The target is an MD-2-related lipid-recognition domain-containing protein from Opisthorchiidae, or possibly one domain of it: MHSVNLLSCSIIIYATSLTDAANFRDCGSTSATVRRVTTSPCNGSPCILLKGAPANIRIRFTTRQRTTIGEAVVFGTLAGERISLPWSHGNACGRVTPPCPIVPGEEYTYTYTGVVPTRYPAGVMTVRWELLDARMQPFLCVDFDVQLVDAPQ

The starting design is a 68-residue minibinder: MTPDEIIAELLRRLDEAERRGLDPEAVRILRNFVEQTQQMFRENPDITDEEIEFYIRFMRRAIRALEQ

A model of the two together, with the target as the first chain:
């Protein structure tokens, strides 16, 4: 009986890792609860991003309080060094569905499409994506890993 | 051609590249990129025509490079 339960737990853990959702970690969200992070395309864990290709991110979340979204601040860590990413932007409120204002208890999806930078070496990068409120607090903060790979040439 | 029709043609080209024994790692990576992009187009009704065109342009270029 106990060994069957251990196998069931292992199977359950493995099955949940096979979903389309990216593995993510909260990095200090002050009022959001992140439900799901999806990067497209995703080809394993971590998701592979091709340099020079477009990539899409979607973040599903709820908040505990009415929130006015200001800007997104995005950076990465590659080989232990912090790098800037060209994905920071203003008017993050224009990128949520349903539209702002963000009210407590409702689920929202933030969506962004950017181009994967080509100037960094291939390797595993941790992306930190922050959505700031009007007071410049990161009401949402998520970390997730991606693997940068050169596109076929 | 519609985006779905373009994607279908790109997948046929990848099938042919696979039959020719071209770089199997590149074929696998590009097939997943094309398939995941199609899924994202279907799941993201707010995607713009400009964004779709960027994806298609990249996929065409990458597959052409693989074929050469």
């Amino acid at each position: 009986m106990h060994s069957v339960n251990l196998l069931s737990c292992s199977i359950i853990i493995y099955a949940t890792s096979l979903t389309d959702a990216a593995n993510f970690r909260d990095c200090g969200s002050t009022s959001a609860t992140v439900r799901r992070v999806t990067t497209s395309p995703c080809n394993g864990s971590p998701c592979i991003l091709l340099k020079g290709a477009p990539a899409n991110i979607r973040i599903r979340f709820t908040t505990r309080q009415r929130t006015t979204i200001g800007e997104a601040v995005v950076f990465g860590t590659l080989a232990g060094e912090r790098i800037s990413l060209p994905w920071s932007h203003g008017n993050a409120c224009g990128r949520v569905t349903p539209p702002c204002p963000i009210v407590p208890g409702e689920e929202y999806t933030y969506t962004y499409t950017g181009v994967v930078p080509t100037r960094y070496p291939a390797g595993v990068m941790t992306v930190r994506w922050e959505l700031l409120d009007a007071r410049m607090q990161p009401f949402l903060c998520v970390d997730f890993d991606v693997q940068l790979v050169d596109a076929p040439q | 051609m519609t985006p779905d029709e373009i994607i279908a043609e790109l997948l046929r080209r990848l099938d042919e590249a696979e039959r020719r024994g071209l770089d199997p790692e590149a074929v696998r990576i590009l097939r997943n990129f094309v398939e995941q992009t199609q899924q994202m187009f279907r799941e993201n009704p707010d995607i713009t025509d400009e964004e779709i065109e960027f994806y298609i342009r990249f996929m065409r270029r990458a597959i052409r490079a693989l074929e050469q």

The site combines strands and loops of the target. Binder helix 2 lies against the target's P41–N43 loop and reaches L50 and P152. Binder helix 3 covers the target's G52–N56 stretch of strand, along with T113 and the end of the chain. All structures and outcomes here are computed rather than measured, with each effect drawn from a comparison of predicted interfaces. Each candidate is made from the running best, initially the starting design, and judged against it.

What does N32I do in helix 2, where the binder's asparagine hydrogen-bonds to the backbone of target C42 and rests against N43? Predicted affinity stays about the same, and the mutation is not kept. Isoleucine still meets target N43, but its side chain cannot form the hydrogen bond. That bond may be worth little, or nonpolar contact may make up for it.

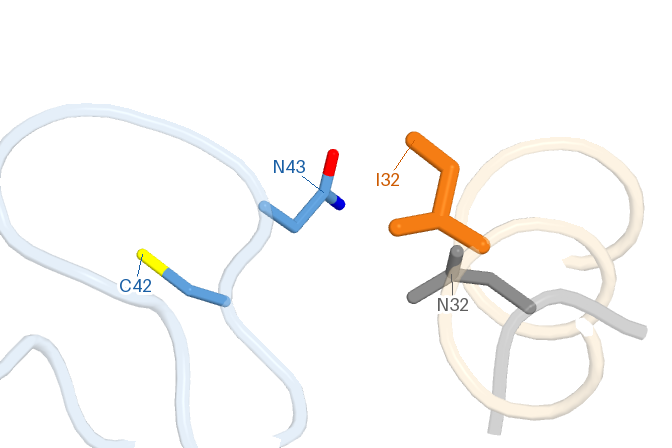
N32I is shown beside target C42 and N43, with the old side chain in gray, the new one in orange and target residues in blue. These views use one predicted model apiece and draw its polar contacts as dashes; the text follows the consensus of the predictions, so the two can differ.

How does R28Y fare, replacing a helix 2 arginine that only grazes target N43? The modelled interface is essentially unchanged, so the starting design remains the running best. Tyrosine makes the same glancing contact, which suggests that its ring finds little surface to cover here.

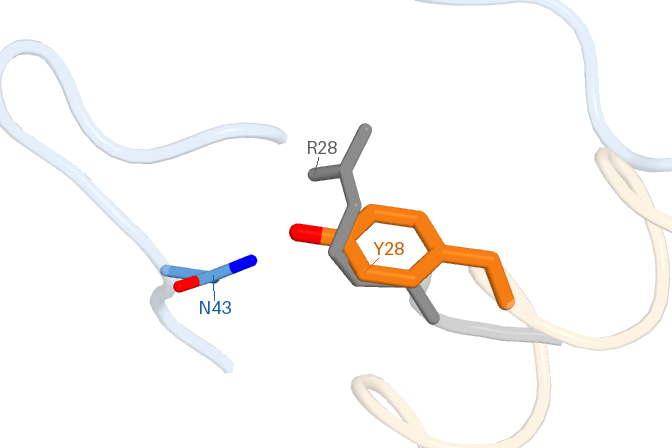
R28Y is shown with target N43.

What follows from M40L+I47V? Binder M40, in helix 2, lies against target S40 and N56, while binder I47 sits in a loop with no lasting target contact. Predicted affinity increases, and this candidate becomes the running best.

L40 keeps the contact with target N56, and V47 just brushes target R58. Elsewhere, binder N44 gains packing against target R58, and binder E51 against target T113. The less flexible leucine may fit more readily, or the smaller valine may let the loop settle, but the two contributions cannot be separated.

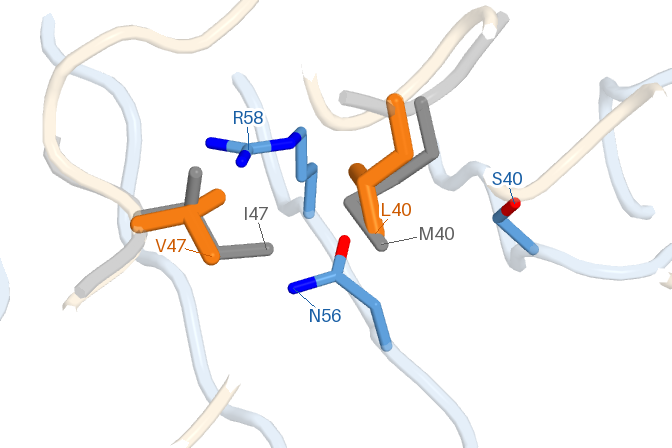
M40L+I47V appears with target S40, N56 and R58.

How does the design respond to F33L+Y55I? In helix 2, binder F33 contacts target P41, L50, A53 and P54, and in helix 3, binder Y55 contacts target P54 and T113. The predicted loss is large, and the pair is set aside. The model can no longer place the binder reliably, so there are no new contacts to read. Both replacements are hydrophobic, which suggests that ring size or shape matters at one or both positions.

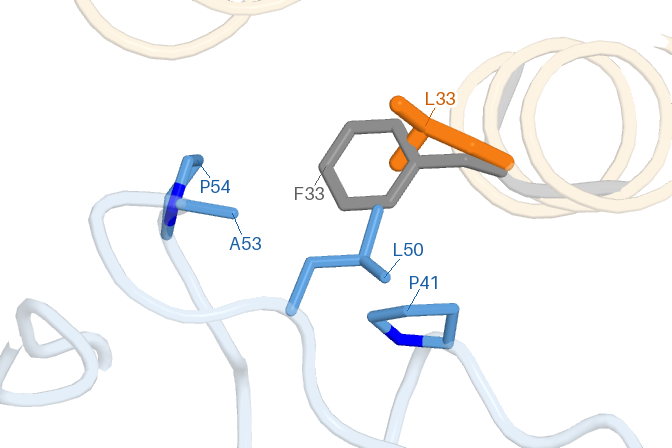
F33L is overlaid on the earlier design's pose, with target P41, L50, A53 and P54.

What about F54W+Y55I, at adjacent positions in helix 3? Binder F54 leans on target P54 and V115, and binder Y55 on target P54 and T113. By the model, this candidate is far less likely to bind, and it is dropped. Its position on the target is uncertain. Y55I is shared with the previous candidate and is therefore a suspect, although the bulkier tryptophan could also fit poorly.

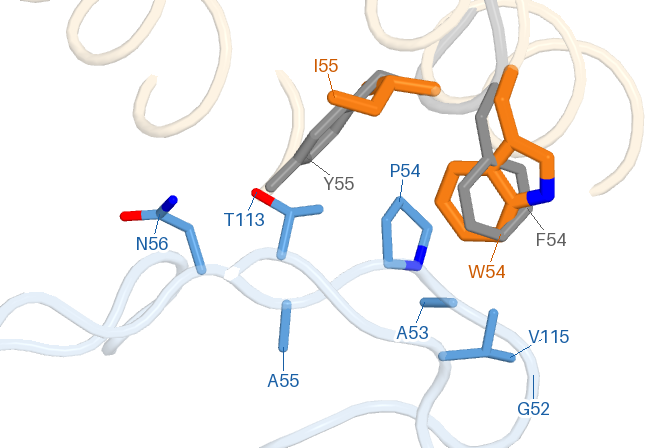
F54W+Y55I is laid onto the earlier design's pose, near target P54, N56, T113 and V115.

What is the effect of F58I, at a helix 3 phenylalanine that spans target L50, G52, A53, P54 and A151? Predicted affinity decreases sharply, so the binder keeps F58. No dependable binding arrangement emerges. Glycine and alanine leave a shallow surface with accessible backbone, which a flat ring probably covers better than a short, branched side chain does.

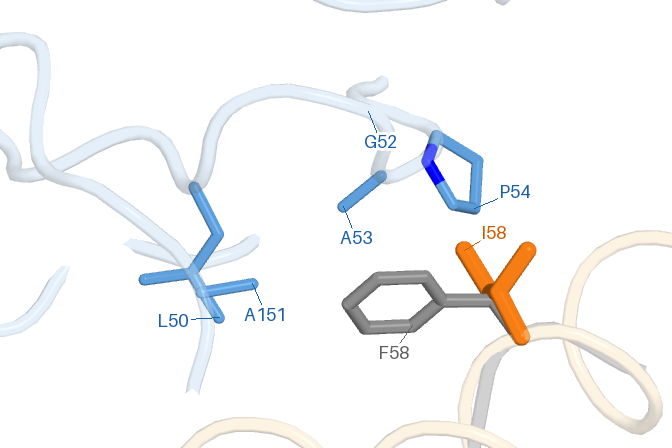
F58I is superimposed on the earlier design's pose, among target L50, G52, A53, P54 and A151.

What happens with V47A, which trims the binder loop valine that lightly touches target R58? There is no clear predicted gain or loss, and V47 stays. Alanine has no regular contact with the target. Binder N44 loses its hydrogen bond and packing with target R58, while binder A65 picks up target P152. These shifts may offset each other, or each may simply be minor.

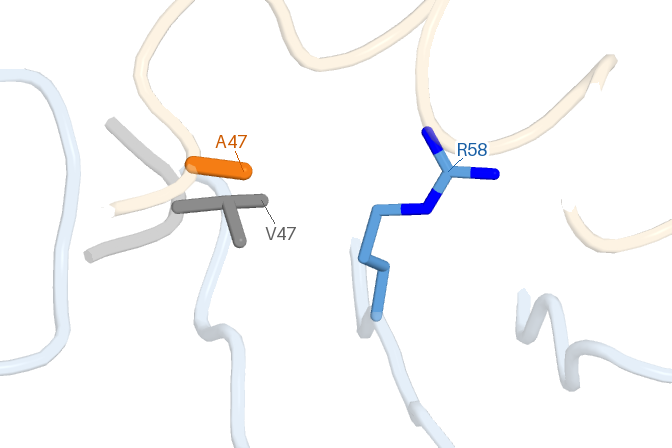
V47A is shown near target R58.

How does N44F+F58L compare? The binder's loop residue N44 hydrogen-bonds to target R58 and lies against it, while binder F58 covers the target patch of L50, G52, A53, P54 and A151. The modelled interface deteriorates severely, and neither mutation is carried forward. The binder has no well-defined placement. Given the F58I result, losing the ring is a plausible cause, but replacing a polar partner of the target arginine may add to the cost.

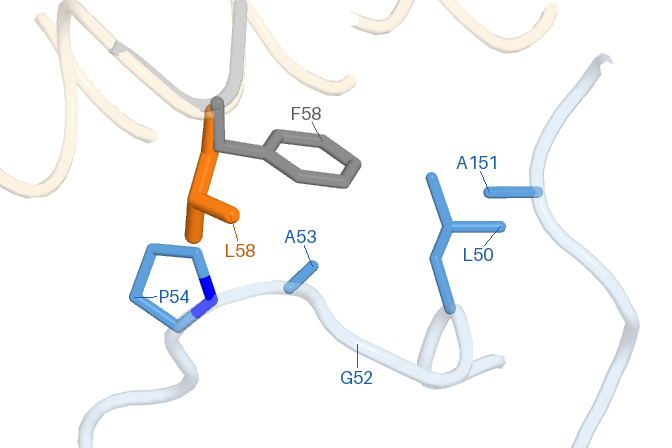
F58L is laid onto the earlier design's pose, with target L50, G52, A53, P54 and A151.

Where does N32S+Y55G lead? In the running best, binder N32 touches target N43, and binder Y55 rests on target P54 and T113. The pair is expected to hurt a great deal and is not adopted. The predicted complex is too uncertain for its contacts to be trusted. Glycine removes the whole side chain and tends to destabilize helices. Since binder position 32 tolerates isoleucine, Y55G seems the likelier cause, though serine is not tested alone.

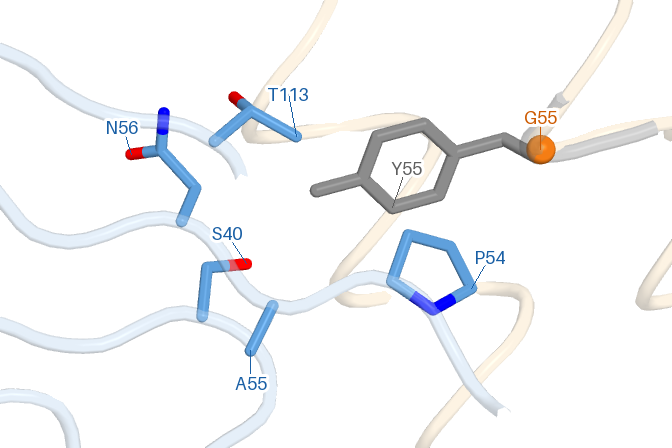
Y55G is overlaid on the earlier design's pose, beside target S40, P54, A55, N56 and T113.

What does Q36I change in helix 2, where the glutamine lies against target P41 and C42 and hydrogen-bonds to the C42 backbone? The result is a predicted loss, and Q36 is retained. Isoleucine touches target P41 and N43 but gives up both interactions with C42. A long side chain with an amide tip seems to suit this loop better than one that branches close to the helix.

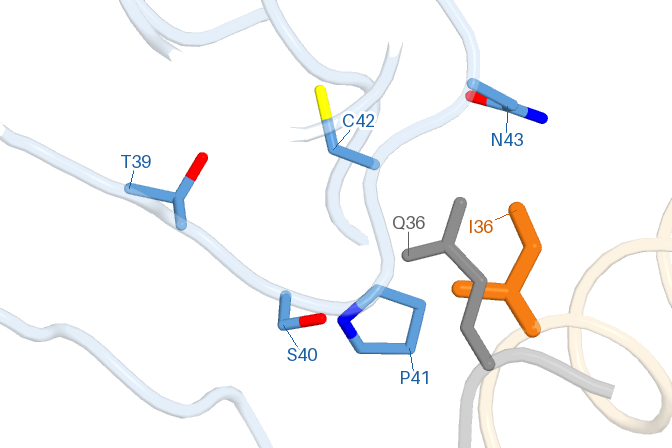
Q36I is shown against target residues T39 through N43.

What comes of A65Y, which enlarges an alanine that touches target Q153 from late in helix 3? Predicted affinity holds roughly level, and the running best stands. Tyrosine keeps that contact and adds a hydrogen bond to the Q153 backbone. Q153 ends the target sequence, and a bond to a probably mobile, exposed chain end may offer little over a bond to water.

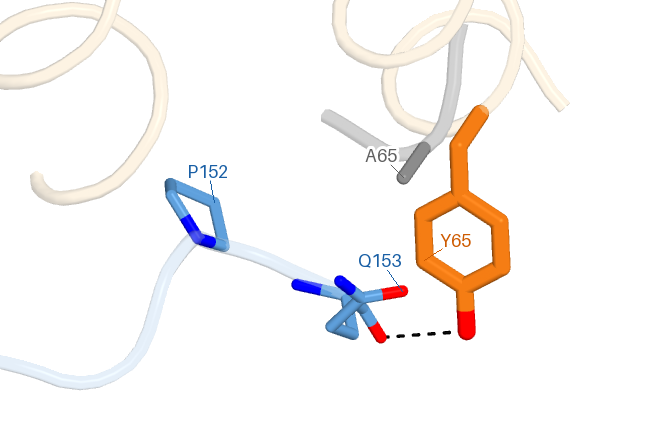
A65Y appears with target P152 and Q153.

How does Q36L perform in place of the helix 2 glutamine that contacts target P41 and bonds to the backbone of C42? It brings a large predicted loss and is discarded. The model does not settle on a credible complex. Leucine is generally comfortable in helices, so the two results at this position point toward a need for glutamine's shape or polarity rather than simply for helix stability.

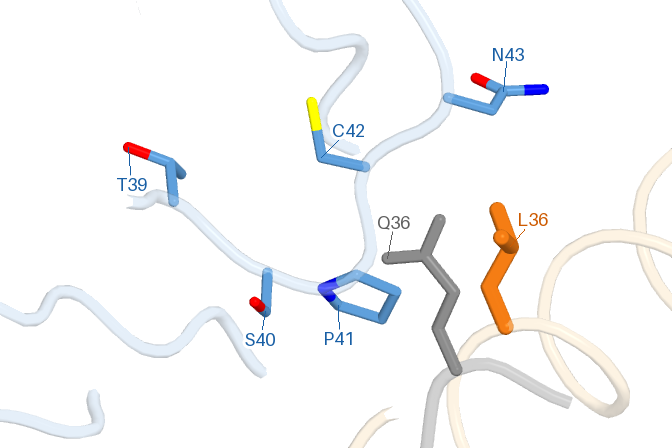
Q36L is shown with target T39, S40, P41, C42 and N43.

What if F58K puts lysine where the helix 3 ring meets target L50, G52, A53, P54 and A151? Binding becomes much less likely, by the model, and the phenylalanine stays. New contacts cannot be assigned with confidence. Burying a charge on this nonpolar patch is probably costly, but uncharged isoleucine also fares badly, so the missing ring is the more general explanation.

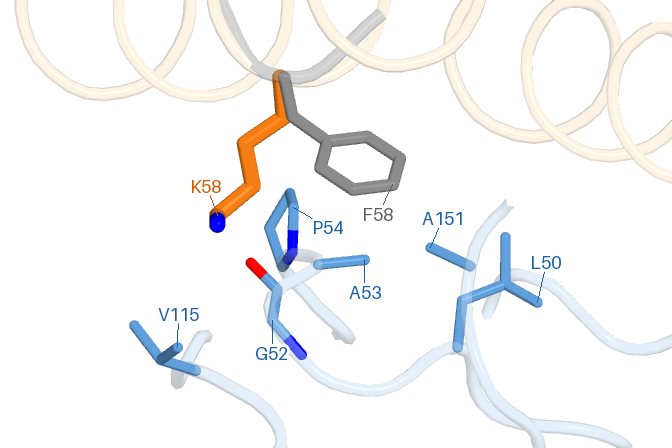
F58K is placed on the earlier design's pose, among target L50, G52, A53, P54, V115 and A151.

What results from T37S, at a helix 2 threonine with no consistent target contact? The modelled interface improves, and S37 joins L40 and V47 in the running best. Serine makes no regular contact either. Binder Q36 loses its hydrogen bond to target C42, and binder Y55 loses its packing with target T113, so the contacts do not explain the gain. Removing a methyl group might alter how the binder's helices sit together. The result also suggests that the value of Q36 goes beyond that one bond.

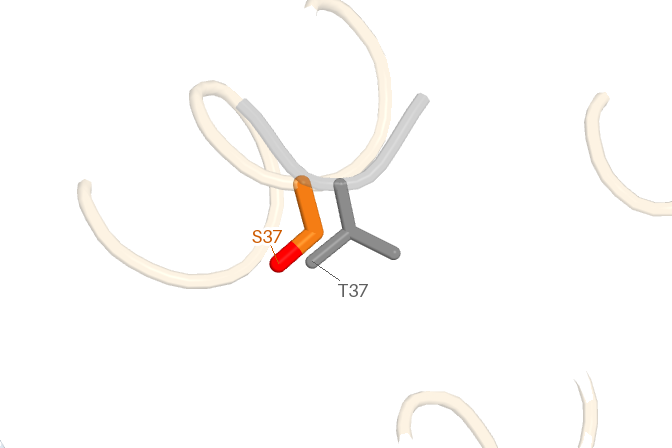
T37S is shown with no target residue close enough to be drawn.

How does D46A+Y55W turn out? Binder D46, in the loop, now forms a salt bridge with target R58, and binder Y55 sits against target P54. Predicted affinity decreases steeply, leaving the running best as it is. The model offers no reliable placement for this candidate. Alanine cannot make the salt bridge, and tryptophan may be too large for the tyrosine's space; either or both could be responsible.

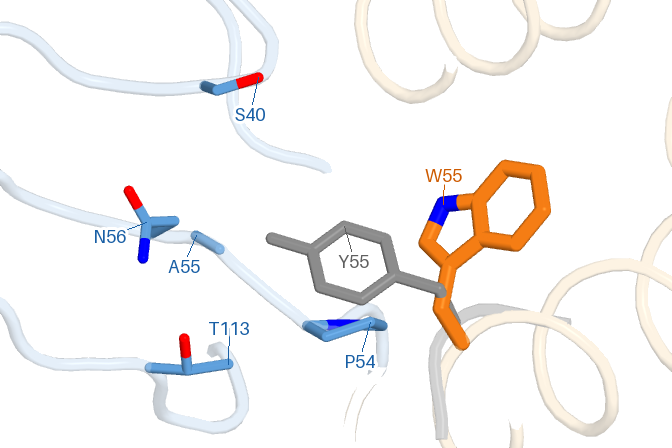
Y55W is superimposed on the earlier design's pose, near target S40, P54, A55, N56 and T113.

What does Y55V do by itself, replacing the helix 3 tyrosine that rests on target P54? The modelled interface deteriorates greatly, and the mutation is rejected. Valine still touches target P54, and binder Q36 regains its bond to the target C42 backbone. However, binder L40 loses target S40, and binder N44 and D46 both lose their interactions with target R58.

This candidate isolates position 55. Tyrosine may hold the binder at an angle that supports those neighbouring contacts, a role consistent with the predicted losses in the pairs containing isoleucine, glycine or tryptophan here.

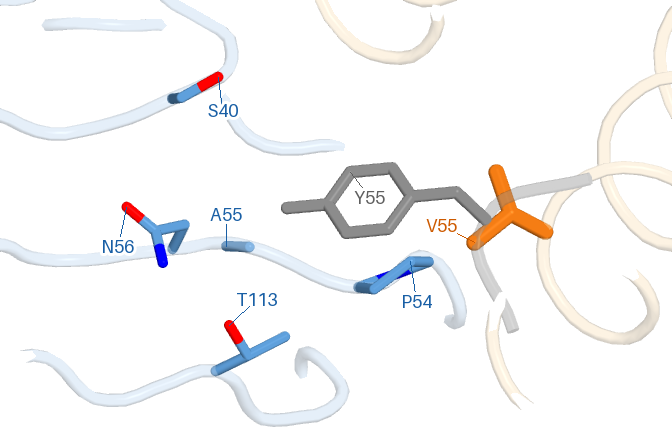
Y55V is shown beside target S40, P54, A55, N56 and T113.

What is the effect of A26M, at a helix 2 alanine that only skims target P152? It is expected to help, and it is carried into the running best. Methionine lies against both target L50 and P152, and binder Q36 recovers its hydrogen bond to the target C42 backbone. Some packing is lost: binder L30 with target P152, binder F33 with target L50, and binder L40 with target S40. A long, nonpolar side chain bridging the target's strand and tail appears to outweigh those losses.

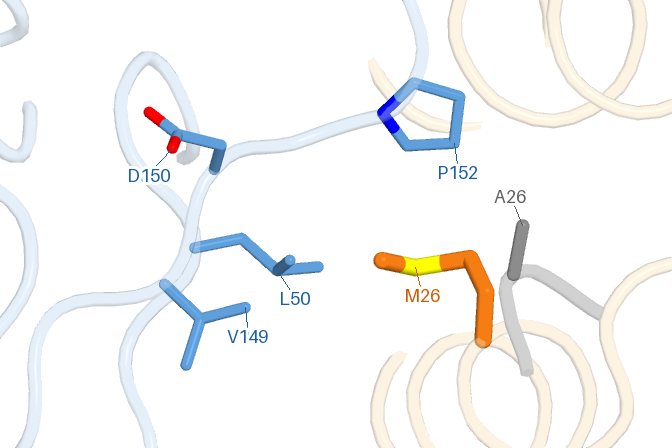
A26M appears with target L50, V149, D150 and P152.

How does M26E+R28L fare in helix 2? Binder M26 contacts target L50 and P152, and binder R28 now hydrogen-bonds to target N43. A large predicted loss follows, and the pair is not kept. E26 touches target P152 but no longer L50, and L28 has no persistent target contact. Binder L30, F33 and L40 regain target P152, L50 and S40, respectively, while binder A65 loses target P152.

A carboxylate is probably a poor neighbour for the target's nonpolar L50 and nearby acidic D150. The lost arginine bond may matter too, since the neutral R28Y result comes from a design without that bond.

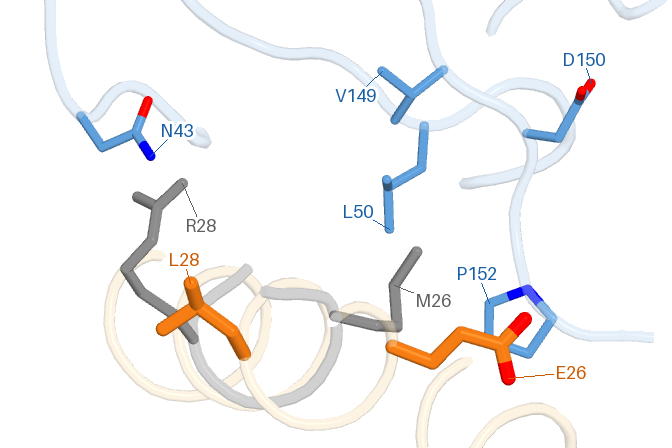
M26E+R28L is shown with target N43, L50, V149, D150 and P152.

The best design overall carries A26M+T37S+M40L+I47V, and its confidently modelled interface ranks far above that of the start: MTPDEIIAELLRRLDEAERRGLDPEMVRILRNFVEQSQQLFRENPDVTDEEIEFYIRFMRRAIRALEQ

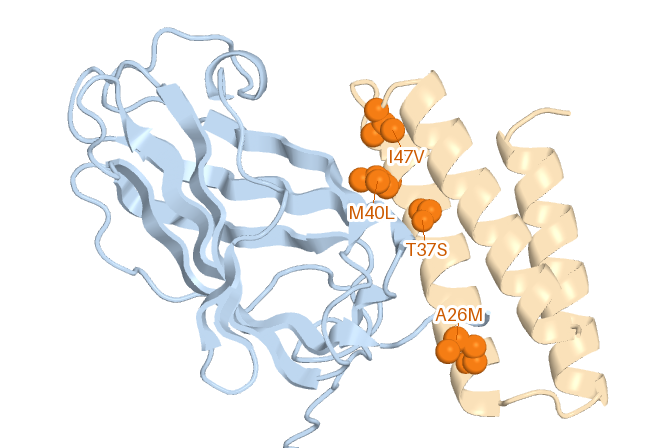
The whole final complex is shown with the target in pale blue, the binder in pale orange and the side chains that differ from the start as orange spheres.

Against this target, the predictions favor a cluster of binder aromatic rings around the target's P54. The clearest cases are binder F58, over the shallow patch of target L50, G52, A53, P54 and A151, and binder Y55, against target P54 and T113. Binder F33 and F54 complete the cluster, though neither is tested alone. Beside it, the model favors a long nonpolar residue, methionine, at binder position 26 to reach target L50 and P152, while binder I29 rests on target I48 and L50. At binder position 36 it prefers glutamine, facing target P41 and C42. Binder S37 is favored for reasons the contacts leave open, and L40 and V47 are favored as a pair.

Binder positions 28, 32, 47 and 65 each tolerate the single mutation tried there, without a predicted gain. The predictions argue against aliphatic side chains in place of the binder's rings at 55 and 58, branched hydrophobic residues at 36, and charge facing the target's nonpolar surface from position 58 and probably from position 26.